Engineer: The target is an FMN reductase from Pseudomonadota, and the site is a patch of its surface formed by helices, strands and loops.

The target's sequence is: MSAPHIVALGGTLRPDSSTGRLLSAALDLARARGASTSLFTGPDIAFPHYEPGPHEAVPAIGRYLDALRTADAVIVGSPGYHGTLSGMVKNALDYVEELRTHDRVYFDGMPVGLIATGAGWQGAVSTLHALRTVTHALRGWPTPMGLAINTAEPEAVAQSAAPMAIMVDQIFGFLAR

The starting minibinder, 63 residues long, is: MYTKEELLITMKDGIIESIEFRLFQIGSEEGAKFSINRAKDSLTDELLEYFTEEELELIKKYS

This is the structural model for those sequences.
Amino acid sequence: MSAPHIVALGGTLRPDSSTGRLLSAALDLARARGASTSLFTGPDIAFPHYEPGPHEAVPAIGRYLDALRTADAVIVGSPGYHGTLSGMVKNALDYVEELRTHDRVYFDGMPVGLIATGAGWQGAVSTLHALRTVTHALRGWPTPMGLAINTAEPEAVAQSAAPMAIMVDQIFGFLAR
Amino acid sequence: MYTKEELLITMKDGIIESIEFRLFQIGSEEGAKFSINRAKDSLTDELLEYFTEEELELIKKYS
């Protein structure tokens, strides 16, 4: 009967990034539904290039992995760079390999919400597709609604409310089963 | 702004990608059935209009 724990990760190093704002808005909706939330944006996931092995030398990595171990759902947000998710977000997702021996391997059995931003519709959509592929490889269930946000359009962030609400509803629908 | 058509296409793509990845990349029929079962509340008559005949056959086969 405990409240679900939803972890969001992604964004950019820019403090005003559209992706970071979208992640925060998604977590606001989750909290309104009674979830506890954790957010890892930009500097929170600026990790060394992933290599297999112990990561105790970087406390931020420990906090990130501990949050993922207790998560019931994950939301991942990335800008589109060169047809795919950013190197920084992909690197953070590579650290999920450290969960290969956890009781729940990677994202197995978890719903995953996905937010892609891009300067152009096709760039945002191809980034969403790439995020879905990574999520499947990590054994997560990407919600049918993912966000592909064309940041070249005015009001794109404000106008994302409808698909975001659908995405969050699908996360909670999954968790209720 | 997302049009209704864009919302439906995005969801259709997400559902079919999940089924196909689990069935063809992982090779798991149980995985495909799981994906369909988790998506079934989204598979309204309106959304199903966006699926090809081949895609509908996959859903039917693993429902």

What is the evidence for binding?

Analyst: All structures and binding outcomes here are computed predictions, and none is an experimental measurement.

Engineer: Round 1 is A39M, in the binder's second helix. What happens?

Analyst: Predicted binding is about the same, so the start remains the running best. Ala39 only grazes the target's Trp141 and Pro144. Methionine rests against Pro144, but that contact appears to add little.

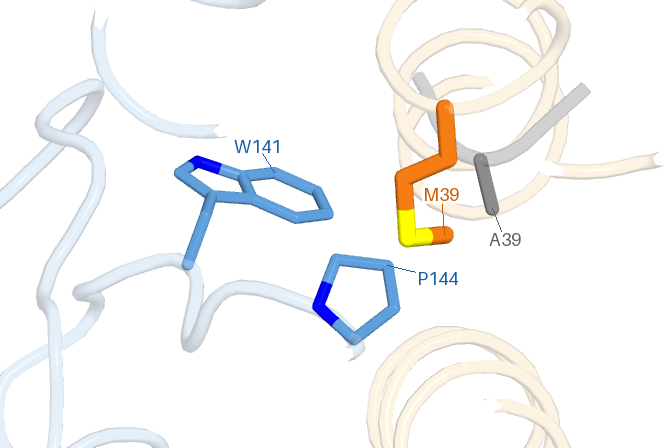
A39M beside Trp141 and Pro144, with the old side chain gray, the new one orange and target residues blue. Only one of the repeated predictions is pictured each time, with dashes for its possible hydrogen bonds; the text follows the consensus of the predictions, so the two can differ.

Engineer: What about R22E, in the first helix?

Analyst: It is predicted to destabilize the complex greatly, and is dropped. Arg22 hydrogen-bonds to the backbone of the target's Gly140, and glutamate cannot donate such a bond. The variant has no reliable placement on the target, however, so the cause is uncertain.

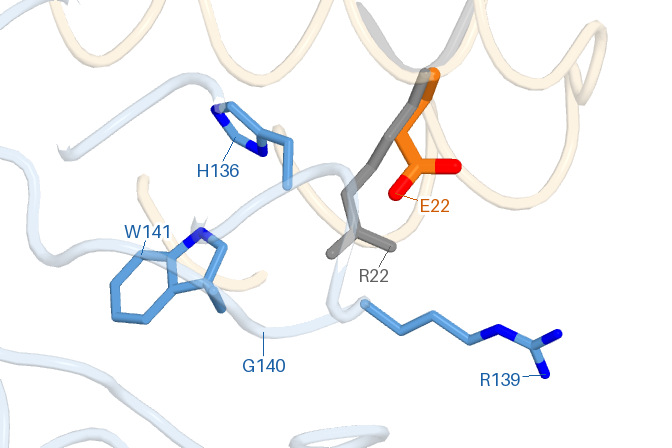
R22E laid onto the earlier pose, near target His136, Arg139, Gly140 and Trp141.

Engineer: Round 3 changes both helices with E17Q/S35F. How does it fare?

Analyst: It is a far better predicted binder and becomes the running best. Glu17 has a hydrogen bond to target His129 and a salt bridge with Arg132. Gln17 gives up the charge, lies against both residues, and hydrogen-bonds to Thr133 and to the side chain and backbone of His129. Phe35 packs against target Trp141, which serine hardly reaches, and binder Ser18 gains a hydrogen bond to target His136. Either mutation, or both, could be responsible.

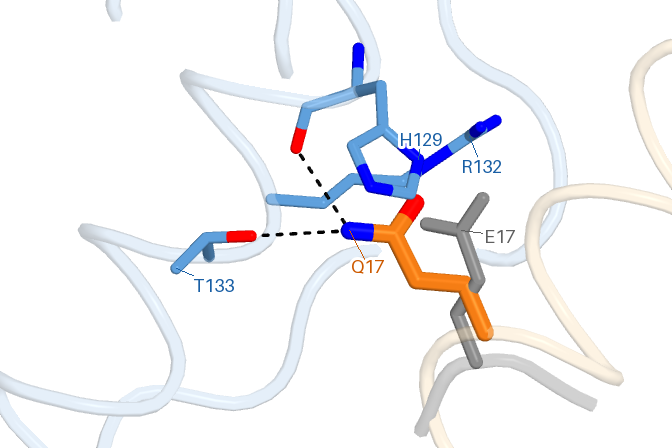
E17Q with target His129, Arg132 and Thr133.

Engineer: And S18F/R22E, a turn apart on the first helix?

Analyst: That is a far poorer predicted binder, and it is discarded. Ser18 and Arg22 both touch and hydrogen-bond to target His136, and Arg22 also reaches Gly140 and Trp141. The variant cannot be placed with confidence. R22E is already damaging alone, so this says little about Phe18.

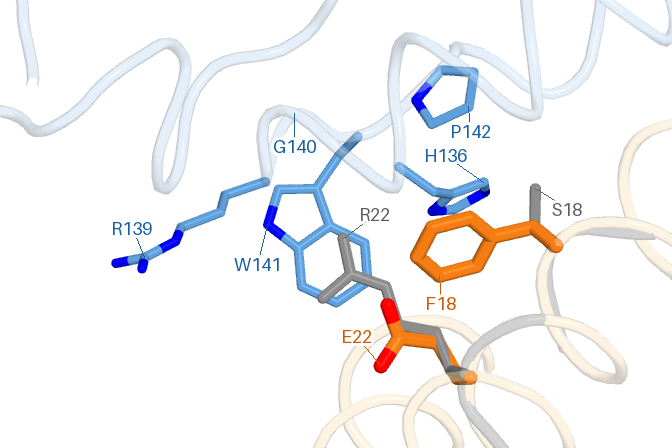
S18F/R22E laid onto the earlier pose, near target His136, Gly140 and Trp141.

Engineer: What does L7F/D41F do in round 5?

Analyst: The pair is predicted to destabilize the complex severely, so neither stays. In the first helix, Phe7 meets the same target residues as leucine, Met145, Pro163 and Ile166, but binder Thr10 loses contact with Met145. In the second, Phe41 leans on target Arg177 where aspartate forms a salt bridge. Crowding by the ring at position 7 and the lost charge pair are both plausible causes.

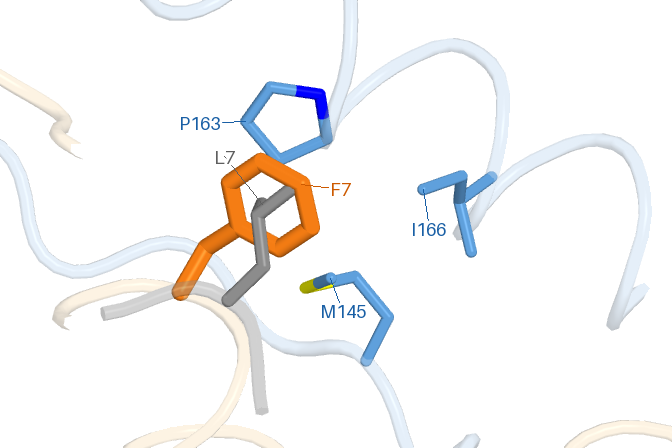
L7F with target Met145, Pro163 and Ile166.

Engineer: How does Q17L compare?

Analyst: It is an equally good predicted binder, or nearly so, and the running best keeps Gln17. Leucine still lies against target His129 and Arg132 but makes none of glutamine's hydrogen bonds. This suggests that neutral packing is enough here, perhaps because those bonds largely replace ones made to water.

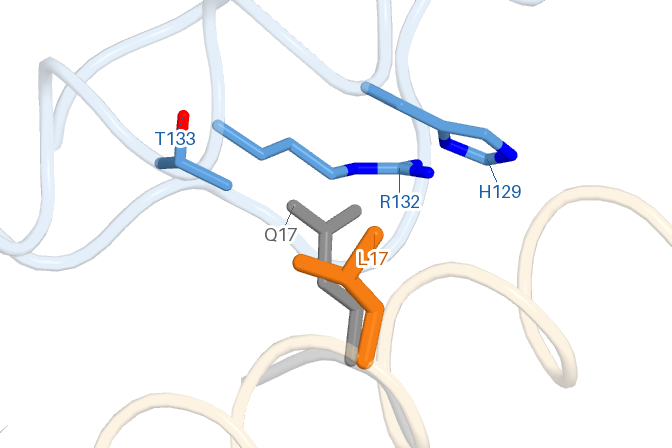
Q17L with target His129, Arg132 and Thr133.

Engineer: Round 7 is Y2E/Q17D. What is the result?

Analyst: It gives a far poorer predicted binder and is dropped. Tyr2, in the binder's opening loop, sits against target Trp121, Ile149 and Pro163 and hydrogen-bonds to the Ala148 backbone. Glu2 keeps only Trp121, while Asp17 keeps only a hydrogen bond to target His129. Binder Leu7 and Thr10 lose contacts too. A carboxylate probably suits the nonpolar patch around position 2 badly, though Asp17 may share the blame.

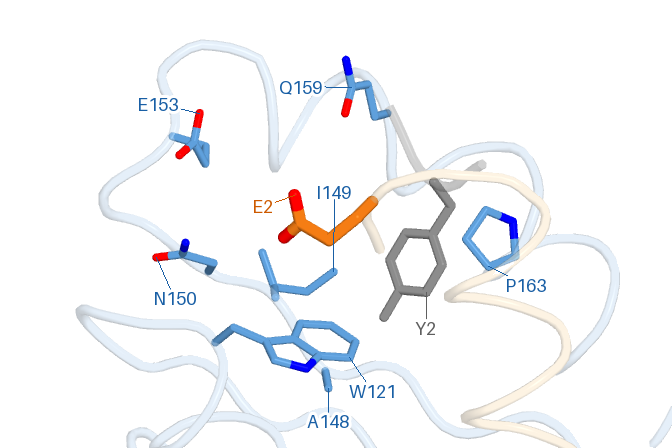
Y2E with target Trp121, Ala148, Ile149 and Pro163.

Engineer: R38E reverses a charge on the second helix. What follows?

Analyst: It is predicted to destabilize the complex, so Arg38 stays. Despite the like charge of nearby target Arg177, arginine packs against it and Phe174, and hydrogen-bonds to the Phe174 backbone. Glutamate retains only the Phe174 packing. Arginine's reach and hydrogen bonding seem to outweigh any repulsion.

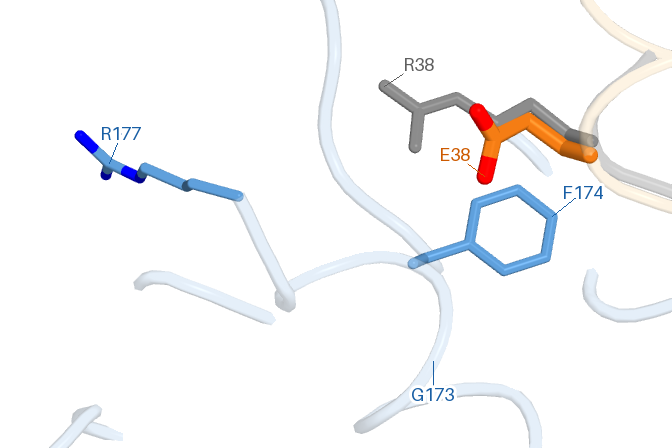
R38E with target Gly173, Phe174 and Arg177.

Engineer: And R22S in round 9?

Analyst: Predicted stability is essentially unchanged, and the running best stands. Serine gives up the hydrogen bonds to target His136 and Gly140 and only brushes Trp141, while binder Ser18 gains contact with that tryptophan. Binder Arg38 also no longer has its charge close to target Arg177. The bonds from Arg22 appear dispensable, or these adjustments compensate.

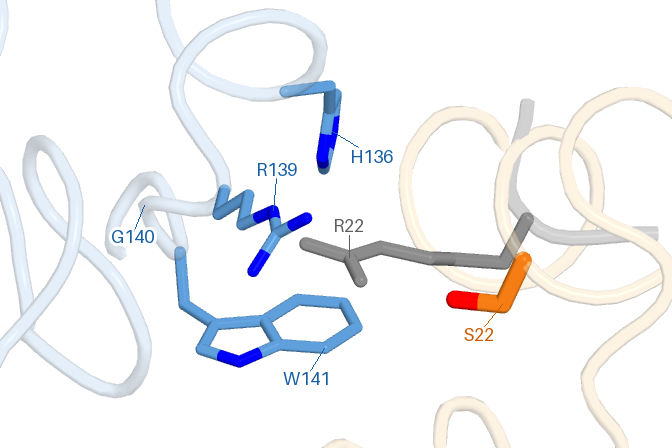
R22S with target His136, Arg139, Gly140 and Trp141.

Engineer: What comes of T10D/Q17E, both in the first helix?

Analyst: They are predicted to destabilize the complex greatly and are set aside. Thr10 rests on target Met145 and hydrogen-bonds through its own backbone to Arg132. Asp10 instead bonds to His129 and forms a salt bridge with Arg132, while Glu17 leaves those target residues for His136. The binder shifts, and its Tyr2 and Leu7 both lose target Pro163. New contacts form elsewhere, but they and the salt bridge apparently cannot repay the disturbed packing.

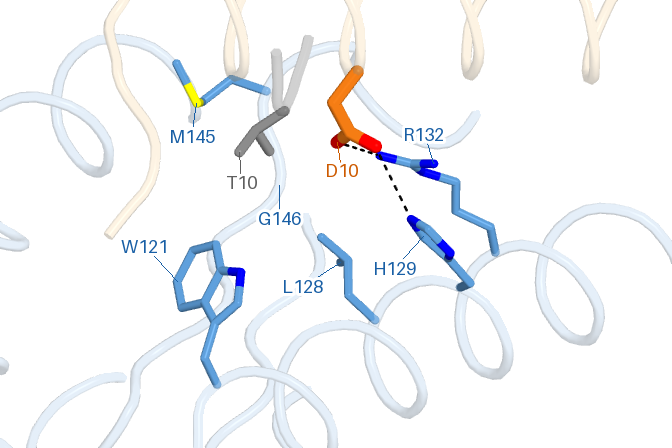
T10D with target His129, Arg132 and Met145.

Engineer: Round 11 is R22M. How does that go?

Analyst: It is a far poorer predicted binder, with no dependable pose, and is not kept. Methionine cannot reproduce arginine's hydrogen bonds to target His136 and Gly140. Yet serine loses them at no evident cost, so the contacts do not explain this result.

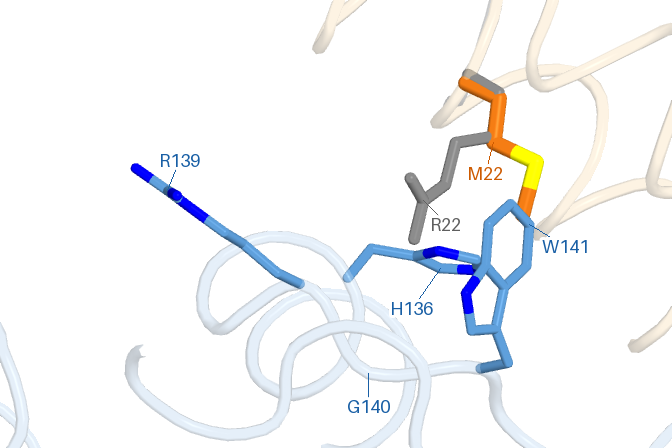
R22M laid onto the earlier pose, near target His136, Arg139, Gly140 and Trp141.

Engineer: Y2F removes a hydroxyl. What is the effect?

Analyst: It is predicted to stabilize the complex and joins the running best. The ring stays against target Trp121, Ile149 and Pro163 without the hydrogen bond to Ala148. Elsewhere, binder Ser42 gains target Pro144, and binder Leu7 loses target Ile166. The likely reading is that this nonpolar patch favors the ring itself, and the hydroxyl's bond does not repay its removal from water.

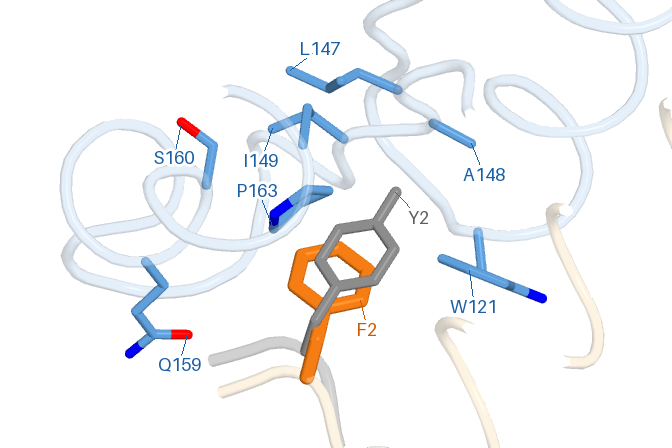
Y2F with target Trp121, Ala148, Ile149 and Pro163.

Engineer: What about T10R/D41H?

Analyst: The variant is a far poorer predicted binder and is discarded. It has no trustworthy pose, so its new contacts are unknown. Arginine would put bulk and positive charge where Thr10 fits beside target Arg132 and Met145, and histidine would forfeit Asp41's salt bridge with target Arg177. The two effects cannot be separated.

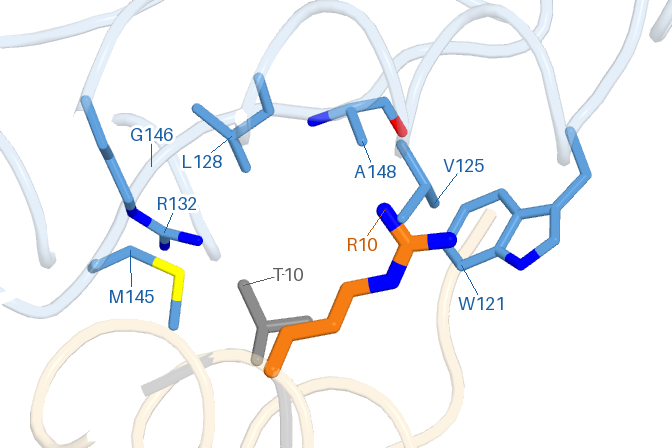
T10R laid onto the earlier pose, near target Leu128, Arg132 and Met145.

Engineer: Round 14 is L7Y. Where does it land?

Analyst: It is predicted to destabilize the complex sharply, so Leu7 remains. Tyrosine keeps leucine's contacts with target Met145 and Pro163, but binder Thr10 loses Met145, and binder Met1 loses its backbone hydrogen bond to target Gln159. Thr10 suffers the same loss in the Phe7 variant, which suggests that an aromatic ring here displaces its neighbors.

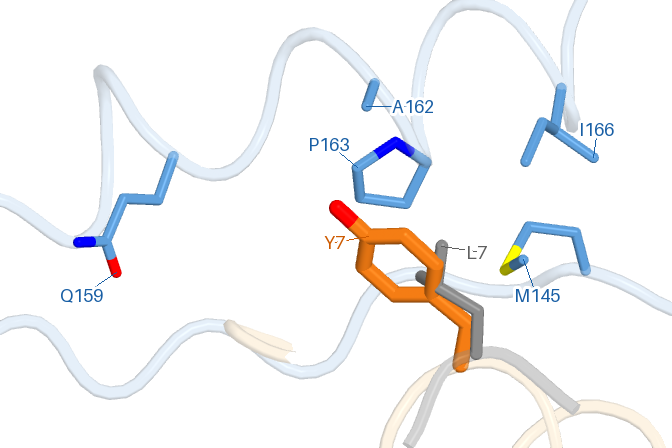
L7Y with target Met145, Gln159 and Pro163.

Engineer: And A39Y?

Analyst: That is a better predicted binder and the new running best. Where alanine scarcely meets the target, tyrosine lies against Trp141, Pro142, Thr143, Pro144, Gln170 and Phe174 and hydrogen-bonds to the Trp141 backbone. Binder Gln17 gains a hydrogen bond to target Arg132, while binder Ser42 loses one to Gln170. Since methionine makes no difference in the starting design, the benefit probably needs the broad ring or its hydroxyl rather than length alone.

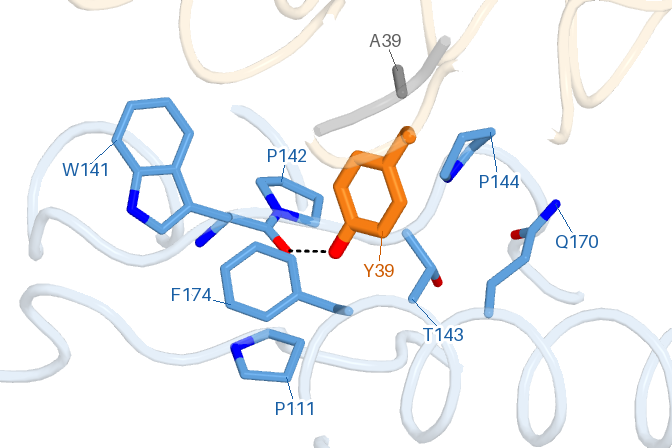
A39Y with target Trp141, Pro142, Thr143, Pro144, Gln170 and Phe174.

Engineer: What does R38Y do next door?

Analyst: It makes a poorer predicted binder and is dropped. Arg38 now hydrogen-bonds to the backbones of target Phe174 and Arg177. Tyrosine touches Trp141 and Phe174 and bonds to Arg177 through its own backbone, but lacks arginine's side-chain bonds. Binder Phe34 and Ser42 also lose their packing on Phe174 and Pro144, respectively. A long, flexible donor seems to fit best.

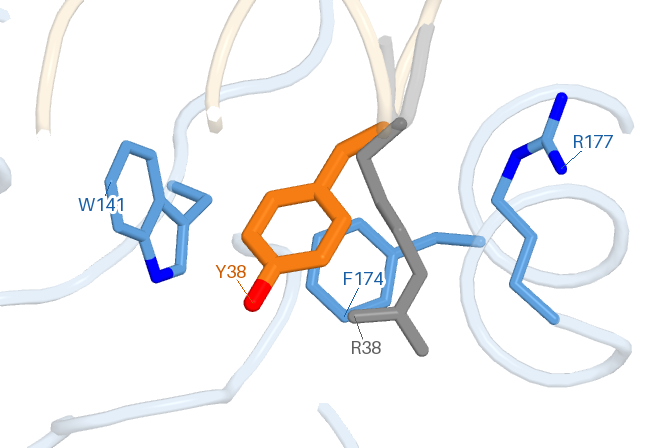
R38Y with target Trp141, Phe174 and Arg177.

Engineer: Round 17 is Q17E/Y39M. How does it compare?

Analyst: It is predicted to destabilize the complex greatly, and the running best holds. Glu17 forms a salt bridge with target Arg132 and a hydrogen bond to His136, but abandons His129 and Thr133. Met39 keeps only Pro144 and Phe174 of tyrosine's target partners. Binder Phe2, Thr10 and Met11 also lose contacts, although others appear nearby. Both mutations may contribute.

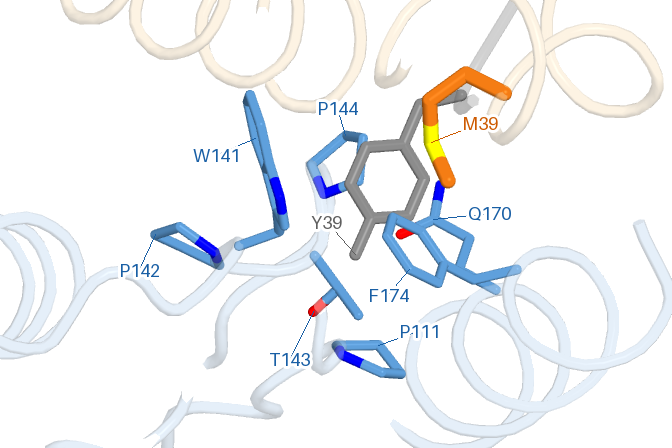
Y39M with target Trp141, Pro144, Gln170 and Phe174.

Engineer: Which design is best overall?

Analyst: The one from round 15, carrying Y2F/E17Q/S35F/A39Y. It is a far better predicted binder than the start, with a confidently modelled interface.

Its sequence is: MFTKEELLITMKDGIIQSIEFRLFQIGSEEGAKFFINRYKDSLTDELLEYFTEEELELIKKYS

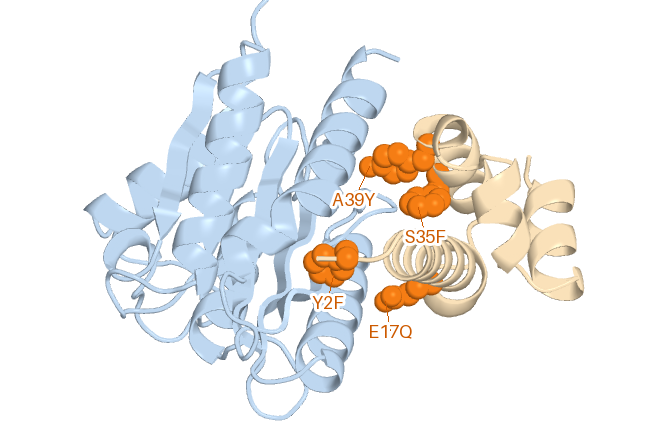
The final complex, with the target pale blue, the binder pale orange and side chains that differ from the start as orange spheres.

Engineer: So what does this target want from a binder?

Analyst: The predictions favor aromatic rings in particular places: phenylalanine at binder position 2, against target Trp121, Ile149 and Pro163, and tyrosine at 39, along the target loop from Trp141 to Pro144. Binder Phe35 also meets Trp141, though its own contribution is never isolated. Around target Met145, they favor the more compact Leu7 and Thr10.

At binder position 17, facing target His129 and Arg132, a neutral side chain looks preferable, and glutamine and leucine do about equally well. Position 38 favors arginine, which donates hydrogen bonds to the target backbone, over glutamate or tyrosine. Position 22 accepts arginine or serine. Keeping Ser18 by target His136 and Asp41 by target Arg177 is prudent, although both change only in paired mutations.

The predictions argue against aromatics at position 7 and glutamate or methionine at 22. Less certainly, again because the mutations come in pairs, they disfavor acids at 2 and 17 and either charge at 10.